# Mutating a Nanobody Against an XRE-Family Regulator

The target was a DNA-binding transcriptional regulator from Bacillales, an XRE-family helix-turn-helix domain.

Target sequence: MKDNEKLTFGKLIGRLRRSKQLSQEELAYRSNIHTKTLSDIERDVYYPGVEIFVRIAKKLDISPIELFLLIKEKGILADMEKGTNDDHD

Starting nanobody, numbered sequentially along the chain: QVQLVESGGGLVQAGGSLRLSCAASGFTVSKHNMYWYRQAPGKEREWVAAIISRGNYTEYADSVKGRFTISRDNAKNTVYLQMNSLKPEDTAVYYCYVFLNTLYWGQGTQVTVSA

Here is the predicted structure of the unmutated complex.
Amino acid sequence: MKDNEKLTFGKLIGRLRRSKQLSQEELAYRSNIHTKTLSDIERDVYYPGVEIFVRIAKKLDISPIELFLLIKEKGILADMEKGTNDDHD
Amino acid sequence: QVQLVESGGGLVQAGGSLRLSCAASGFTVSKHNMYWYRQAPGKEREWVAAIISRGNYTEYADSVKGRFTISRDNAKNTVYLQMNSLKPEDTAVYYCYVFLNTLYWGQGTQVTVSA
């Protein structure tokens, strides 16, 4: 078990989804998004826009505020602030 | 081995106060955001309060701001919810929860506020 492995936004969503015993297909359906969109999000291909973020949170039975606080707690918010175009390292 | 045990609920008159406790084991409460939510019969779950790791920040739902205070006691590995100026609409089962590798929550504690 890797306690120090960095938790990403996609991994956080996947863990929350599995804690609710939902498949990617079921969460995507409930969130009114394509399964490929959710799969891409969970694989860290890109972040969702604000509307999709809110939909996913709601269907995970967690407030968008709570999800945002988790993102901050796990260091994910700081990664988002740097952007995906940071070529350092 | 992660366990959360809520306690301190009961019957109280409107305007009264209660303090809820959330005793945690299997992890250190000061290292994680800790949350309270509540659910009344026939209603959706409602987030109530959060205490943020790595600081003194707390957040509250609008419905409880100014009346409820979340706090923690690191020596007892316990989180509290001080509820003042209670109203009948605060009647619910109150749960604390945490995200570690997944979500954990306790059995809940009933709060009933009579008119």

Every structure and every binding outcome described here was computed by a model; none was measured at the bench.

## 1. A50K

The first mutant carried A50K, in CDR2 of the binder. With A50K, the overall complex was predicted to be more loosely bound, so the starting design remained the reference. Ala50 had only grazed the target's Leu69. The model could not place Lys50 with confidence, so its contacts are unknown. A plausible reason is size and charge: a long, charged side chain replaced a very small one beside a greasy leucine.

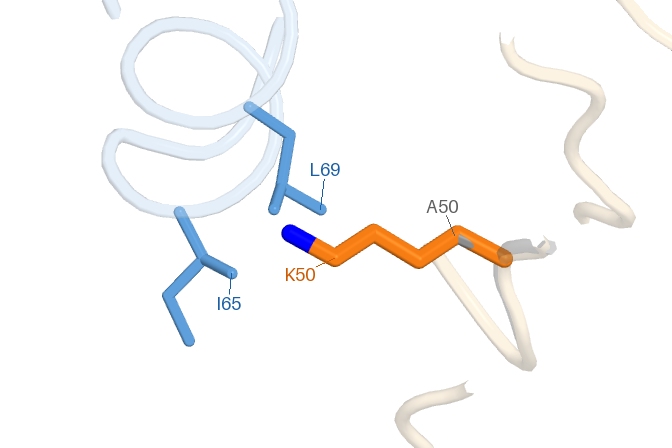
Close-up of A50K laid onto the earlier design's pose, with the old side chain gray, the new one orange, and the target's Ile65 and Leu69 blue. The close-ups each come from a single predicted structure, whose polar contacts are dashed; the text counts only contacts that most of the models share.

## 2. I52L

The next mutation, I52L, also lay in CDR2. In this model, I52L appeared to leave the binder no better or worse at binding the target, and the reference was kept. Ile52 had packed against the target's Leu69, and Leu52 did the same. Elsewhere, Phe99 gained packing on Leu7, Leu103 gained packing on Ser19, and the backbone of Asn101 hydrogen-bonded to Arg15. The even result probably reflects the similar size and greasiness of the two side chains.

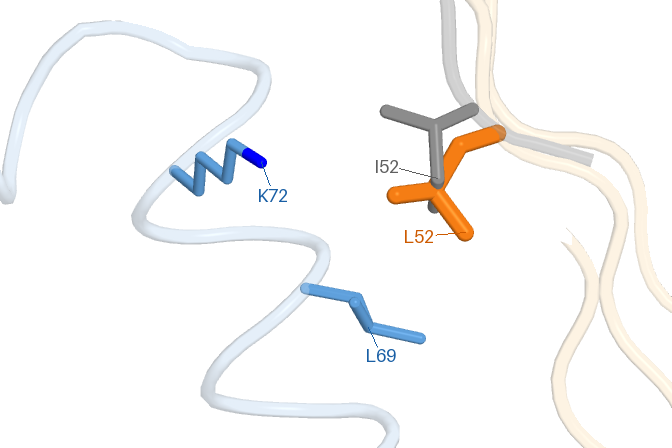
Close-up of I52L, with the target's Leu69 and Lys72.

## 3. K31R/Y35S/F99P

This mutant combined K31R and Y35S in CDR1 with F99P in CDR3. The K31R/Y35S/F99P variant bound the target worse, probably, by the model's prediction, and was not carried forward. In the reference, Lys31 brushed Glu73, Tyr35 packed on Glu66, Leu69 and Leu70, and Phe99 covered Leu12, Arg15, Leu16, Leu70 and Lys74. None of the three replacements could be placed confidently. The loss of two large aromatic side chains may have cost contact surface, but the mutations were not separated.

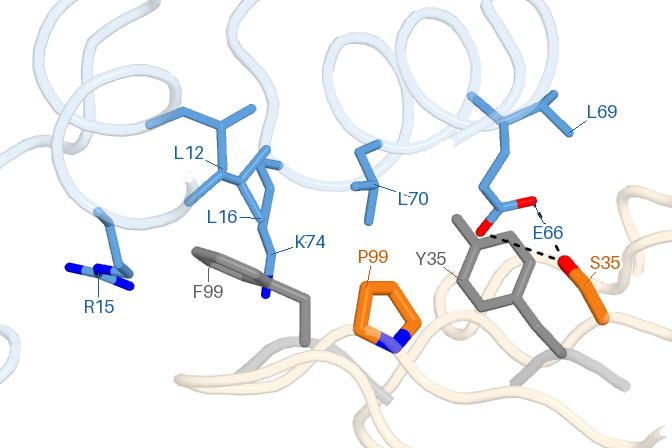
Close-up of Y35S and F99P, with the target's Leu12, Arg15, Leu16, Glu66, Leu69, Leu70 and Lys74.

## 4. S53K/Y57F/F99W

Here S53K and Y57F in CDR2 were joined to F99W in CDR3. Next to the reference, the S53K/Y57F/F99W variant was predicted to bind the target worse, and the reference stood. Ser53 had grazed Glu73 and Tyr57 had grazed Lys72, while Phe99 made the broad contacts described above. The new side chains had no reliable placement, so the contacts do not explain the result or show which mutation was responsible.

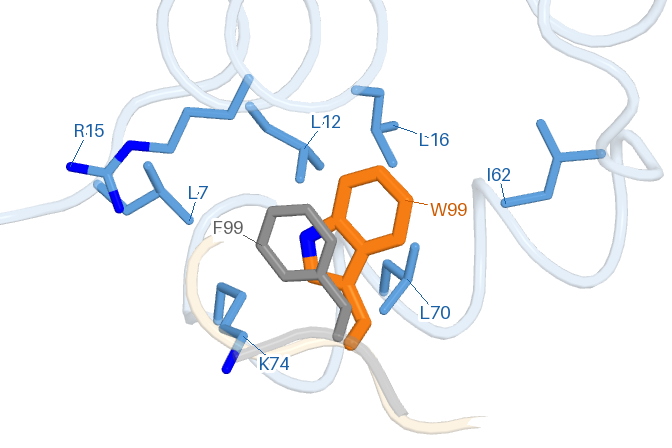
Close-up of F99W laid onto the earlier design's pose, with the target's Leu7, Leu12, Arg15, Leu16, Ile62, Leu70 and Lys74.

## 5. Y97H

A single mutation, Y97H, changed the start of the CDR3 contact region. With Y97H, the overall complex was predicted to be far more tightly bound, and this mutant became the reference. Tyr97 had hydrogen-bonded to and packed on the target's Glu66, and His97 kept both contacts. The difference appeared around it. The framework residue Tyr37 now packed on Ile62 and hydrogen-bonded to Glu66 and to the backbone of Ser63. In exchange, Tyr35 lost Leu70, Trp47 lost Glu66 and Phe99 lost Arg15. The smaller histidine may have left room for Tyr37 to engage.

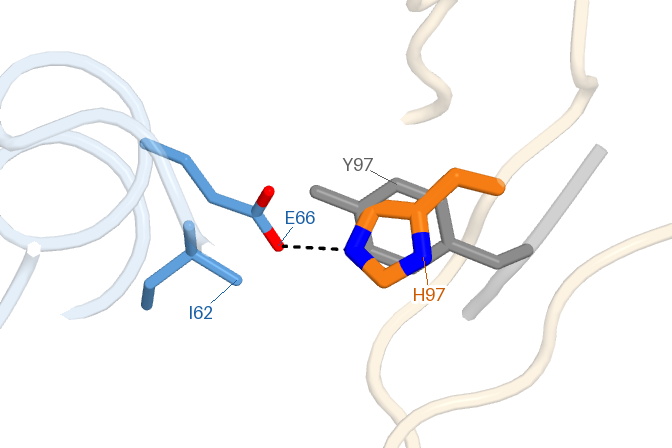
Close-up of Y97H, with the target's Ile62 and Glu66.

## 6. T102W

T102W lay farther along CDR3. In this model, T102W appeared to leave the binder better at binding the target, and it was carried forward with Y97H. Thr102 had only brushed Ser19, whereas Trp102 packed on both Arg18 and Ser19. Its neighbor Leu103 gained packing on Ser19 and Lys20 and a backbone hydrogen bond to Ser19, while giving up Ile62. The larger aromatic surface of tryptophan probably accounts for at least part of the gain.

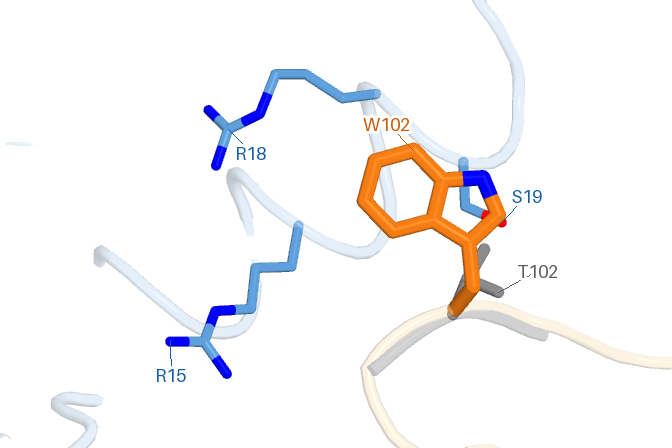
Close-up of T102W, with the target's Arg15, Arg18 and Ser19.

## 7. Y57K/N101D/L103P

This mutant joined Y57K in CDR2 to N101D and L103P in CDR3. The Y57K/N101D/L103P variant bound the target better, probably, by prediction, and all three mutations entered the reference. Neither Tyr57 nor Lys57 held a steady contact. Asn101 had hydrogen-bonded to Arg15, and Asp101 did so through its backbone. Pro103 kept Leu16 and Ser19 but lost Lys20 and the backbone hydrogen bond to Ser19. Meanwhile Phe99 and Trp102 each gained packing on Arg15, and the backbone of Phe99 hydrogen-bonded to Lys74. These neighboring gains may explain the improvement, but no single mutation can claim it.

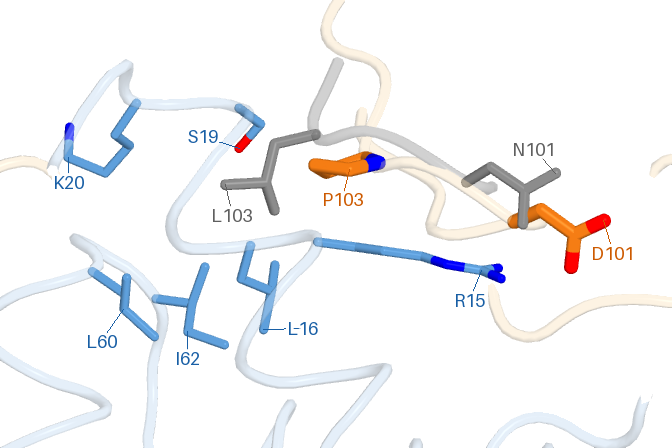
Close-up of N101D and L103P, with the target's Arg15, Leu16, Ser19, Lys20, Leu60 and Ile62.

## 8. D101N/W102T/P103L

Three adjacent CDR3 residues were changed together: D101N, W102T and P103L. Next to the reference, the D101N/W102T/P103L variant was predicted to bind the target far worse, and it was set aside. Trp102 had packed on Arg15, Arg18 and Ser19; Thr102 merely grazed Ser19. Asn101 had only a marginal contact with Arg15, Leu103 exchanged Ser19 for Ile62, and Phe99 lost its backbone hydrogen bond to Lys74. Losing the broad tryptophan surface probably contributed, though this mutant alone could not prove it.

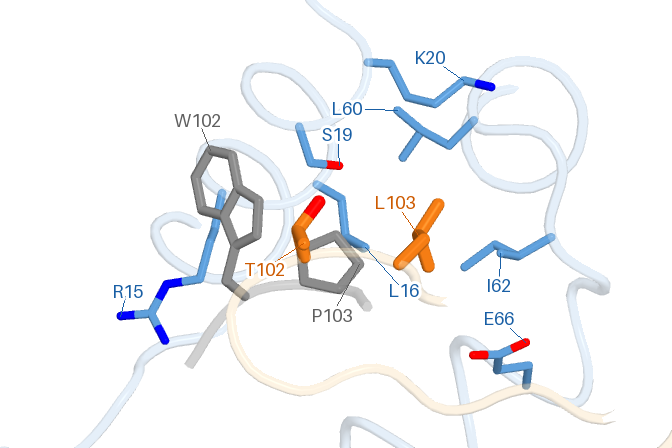
Close-up of W102T and P103L, with the target's Arg15, Leu16, Ser19, Lys20, Leu60, Ile62 and Glu66.

## 9. N33K/Y35R/D101Y

This mutant placed N33K and Y35R in CDR1 and D101Y in CDR3. With N33K/Y35R/D101Y, the overall complex was predicted to be far more loosely bound, and the reference was unchanged. Asn33 had packed on Glu73 and hydrogen-bonded to it through its backbone, Tyr35 had packed on Glu66, and the backbone of Asp101 had hydrogen-bonded to Arg15. No replacement was placed reliably. Positive charges near two glutamates might have been expected to help, so the result remains unexplained.

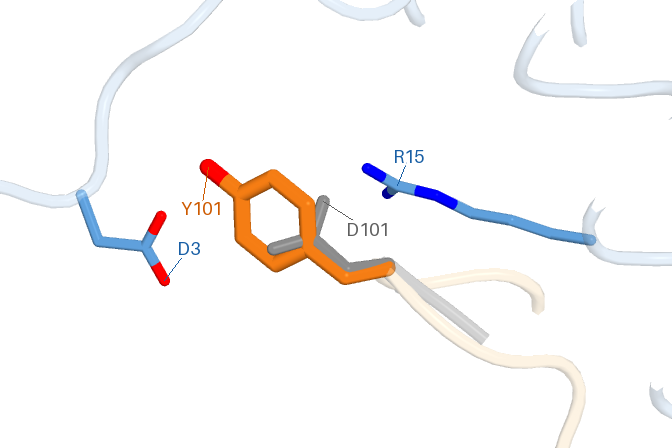
Close-up of D101Y laid onto the earlier design's pose, with the target's Asp3 and Arg15.

## 10. Y35F/I52N/L100R

Y35F in CDR1, I52N in CDR2 and L100R in CDR3 were tested together. In this model, Y35F/I52N/L100R appeared to leave the binder far worse at binding the target, so none was kept. Phe35 retained Glu66 and added Leu69. Arg100 preserved the backbone hydrogen bond to Lys74 that Leu100 had made. His32 gained a hydrogen bond to Glu73, and Tyr37 gained packing on Glu66. Asn52, however, lost the packing of Ile52 on Leu69. A polar side chain probably suited that greasy leucine poorly, but the share of each mutation is unknown.

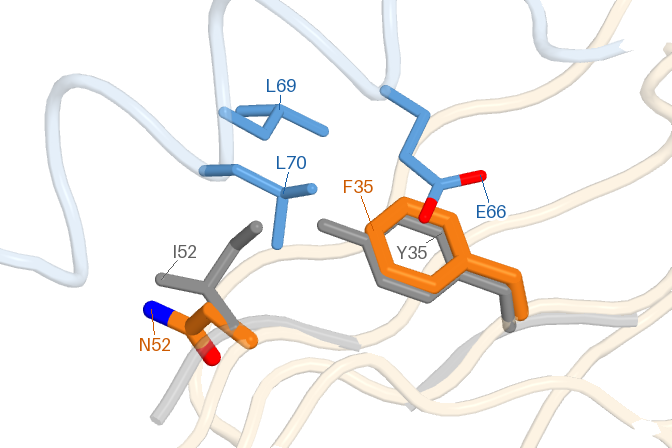
Close-up of Y35F and I52N, with the target's Glu66, Leu69 and Leu70.

## 11. S53D/F99I/D101A

This mutant carried S53D in CDR2 with F99I and D101A in CDR3. The S53D/F99I/D101A variant bound the target far worse, probably, by prediction, and the reference held. Phe99 had packed on Leu7, Leu12, Arg15, Leu16, Leu70 and Lys74; Ile99 kept only Leu16 and Leu70 and lost the backbone hydrogen bond to Lys74. Asp53 made no steady contact, and Ala101 scarcely met Arg15. Tyr37 gained packing on Glu66 while His97 lost it. The smaller, non-aromatic isoleucine probably covered too little surface, though the mutations were not isolated here.

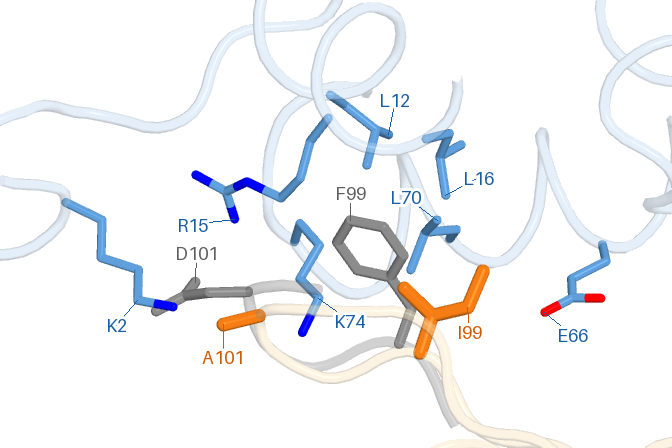
Close-up of F99I and D101A, with the target's Lys2, Leu12, Arg15, Leu16, Glu66, Leu70 and Lys74.

## 12. F99Y

F99Y tested the central CDR3 position alone. Next to the reference, the F99Y variant was predicted to bind the target worse, and Phe99 was retained. Tyr99 still packed on Leu12, Leu16, Leu70 and Lys74 and kept the backbone hydrogen bond to Lys74, but it lost Leu7 and Arg15. The added polar hydroxyl probably suited this leucine-rich surface less well.

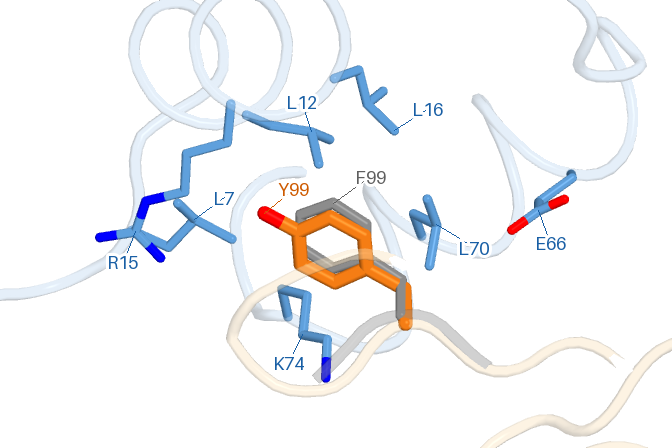
Close-up of F99Y, with the target's Leu7, Leu12, Arg15, Leu16, Glu66, Leu70 and Lys74.

## 13. Y35M/F99W/L100Q

Y35M in CDR1 was combined with F99W and L100Q in CDR3. With Y35M/F99W/L100Q, the overall complex was predicted to be far more loosely bound, and the mutant was rejected. Met35 kept Glu66, and Gln100 kept its backbone hydrogen bond to Lys74. Trp99 retained most of the packing of Phe99 but lost Leu7 and the backbone hydrogen bond to Lys74. Tyr37 gained packing on Glu66. Tryptophan may have been too large for the site, but the other two mutations could also have contributed.

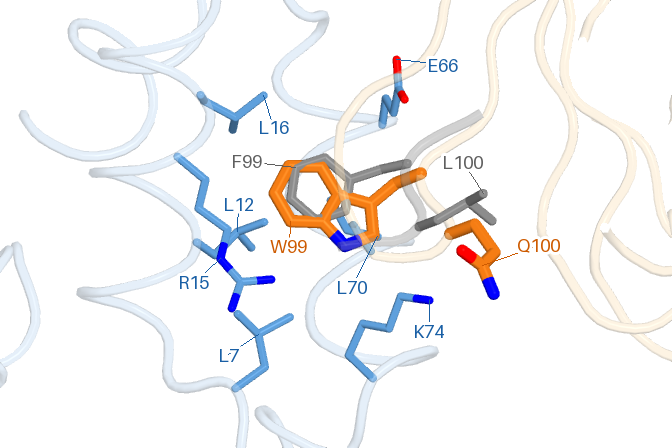
Close-up of F99W and L100Q, with the target's Leu7, Leu12, Arg15, Leu16, Glu66, Leu70 and Lys74.

## 14. S53D

S53D was now tested alone in CDR2. In this model, S53D appeared to leave the binder no better or worse at binding the target, and the reference kept Ser53. Ser53 had only grazed Glu73, and Asp53 made no steady contact. Little was lost, probably because little had been there; aspartate, sharing glutamate's negative charge, had no obvious attraction to offer.

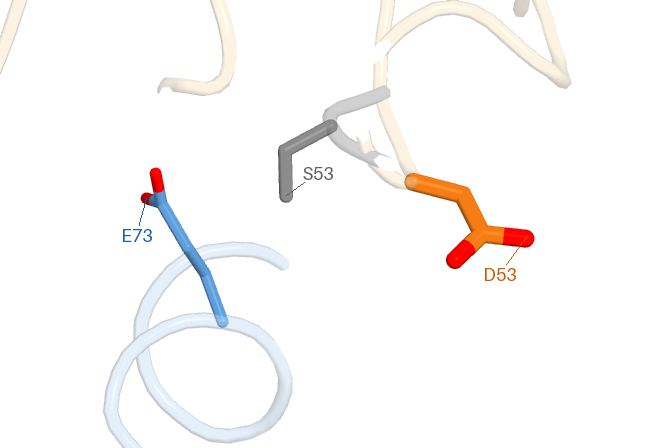
Close-up of S53D, with the target's Glu73.

## 15. D101L

D101L changed one CDR3 residue. The D101L variant bound the target far worse, probably, by prediction, and Asp101 stayed in the reference. The backbone of Asp101 had hydrogen-bonded to Arg15, whereas Leu101 could not be placed with confidence. A greasy side chain was probably a poor neighbor for the charged arginine.

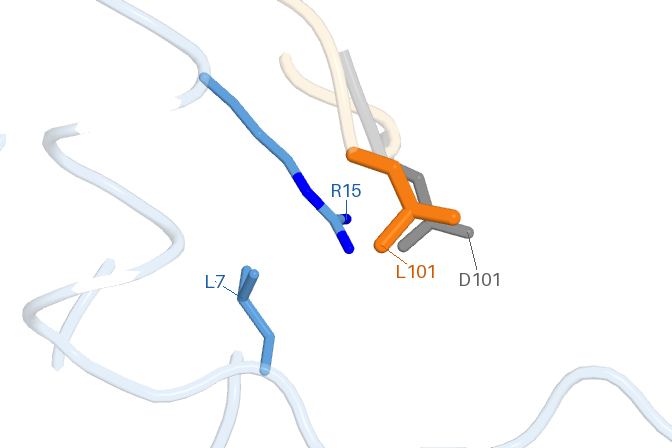
Close-up of D101L laid onto the earlier design's pose, with the target's Leu7 and Arg15.

## 16. D101N

D101N tested the same position with a different side chain. Next to the reference, the D101N variant was predicted to bind the target equally well, and the reference was retained. Asn101 kept the backbone hydrogen bond to Arg15. Asparagine is polar and close to aspartate in size, so the negative charge itself was probably not essential. The result also suggests that the large loss in the D101N/W102T/P103L mutant came mainly from W102T, P103L or the combination.

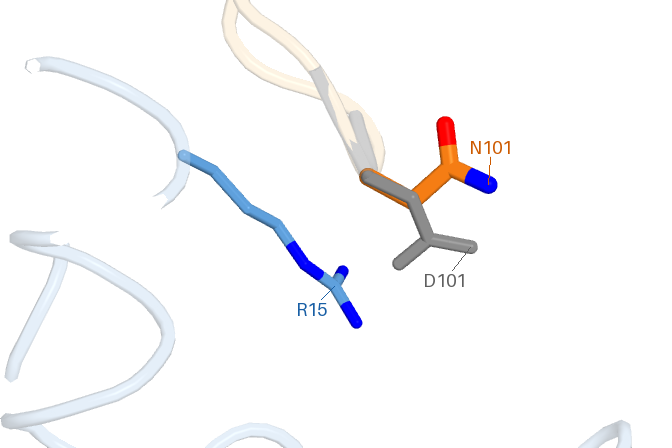
Close-up of D101N, with the target's Arg15.

## The best design

The overall best was the Y57K/N101D/L103P mutant, which also carried Y97H and T102W. It was predicted to bind far better than the starting nanobody.

Final sequence: QVQLVESGGGLVQAGGSLRLSCAASGFTVSKHNMYWYRQAPGKEREWVAAIISRGNKTEYADSVKGRFTISRDNAKNTVYLQMNSLKPEDTAVYYCHVFLDWPYWGQGTQVTVSA

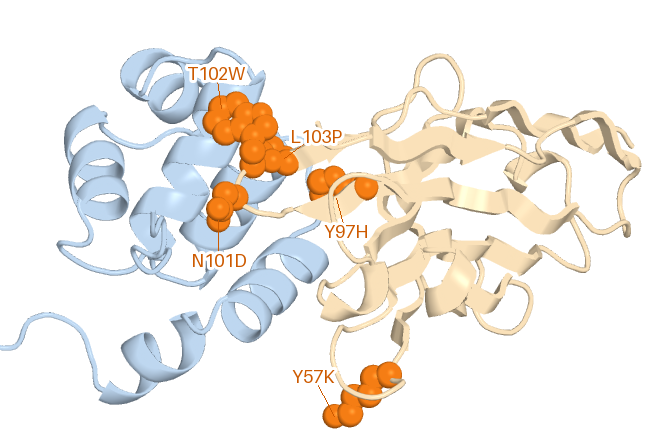
The whole final complex, with the target pale blue, the binder pale orange, and the side chains that differ from the start shown as orange spheres.

## What this target wants from a binder

The predictions favor a CDR3 that presents an aromatic, nonpolar side chain to the target's Leu7, Leu12, Leu16 and Leu70. Phe99 filled that role. Tyrosine was worse on its own, and proline, isoleucine and tryptophan appeared only in losing combinations.

At position 97, histidine was strongly favored over tyrosine beside Glu66, along with new contacts from Tyr37. At position 102, a broad tryptophan was favored over threonine near Arg18 and Ser19. Position 101, facing Arg15, accepted aspartate or asparagine, but leucine should be avoided. Pro103 belonged to the best design, though its own contribution was never isolated.

In CDR2, position 52 suited a greasy isoleucine or leucine against Leu69, and asparagine is a doubtful choice. Position 50 is best kept small, since lysine there was unfavorable. Positions 53 and 57 seemed to carry little of the interface. In CDR1, Asn33 and Tyr35 met Glu73 and Glu66. Their replacements fared poorly only in company with other mutations, so keeping them is the cautious choice, not a proven need.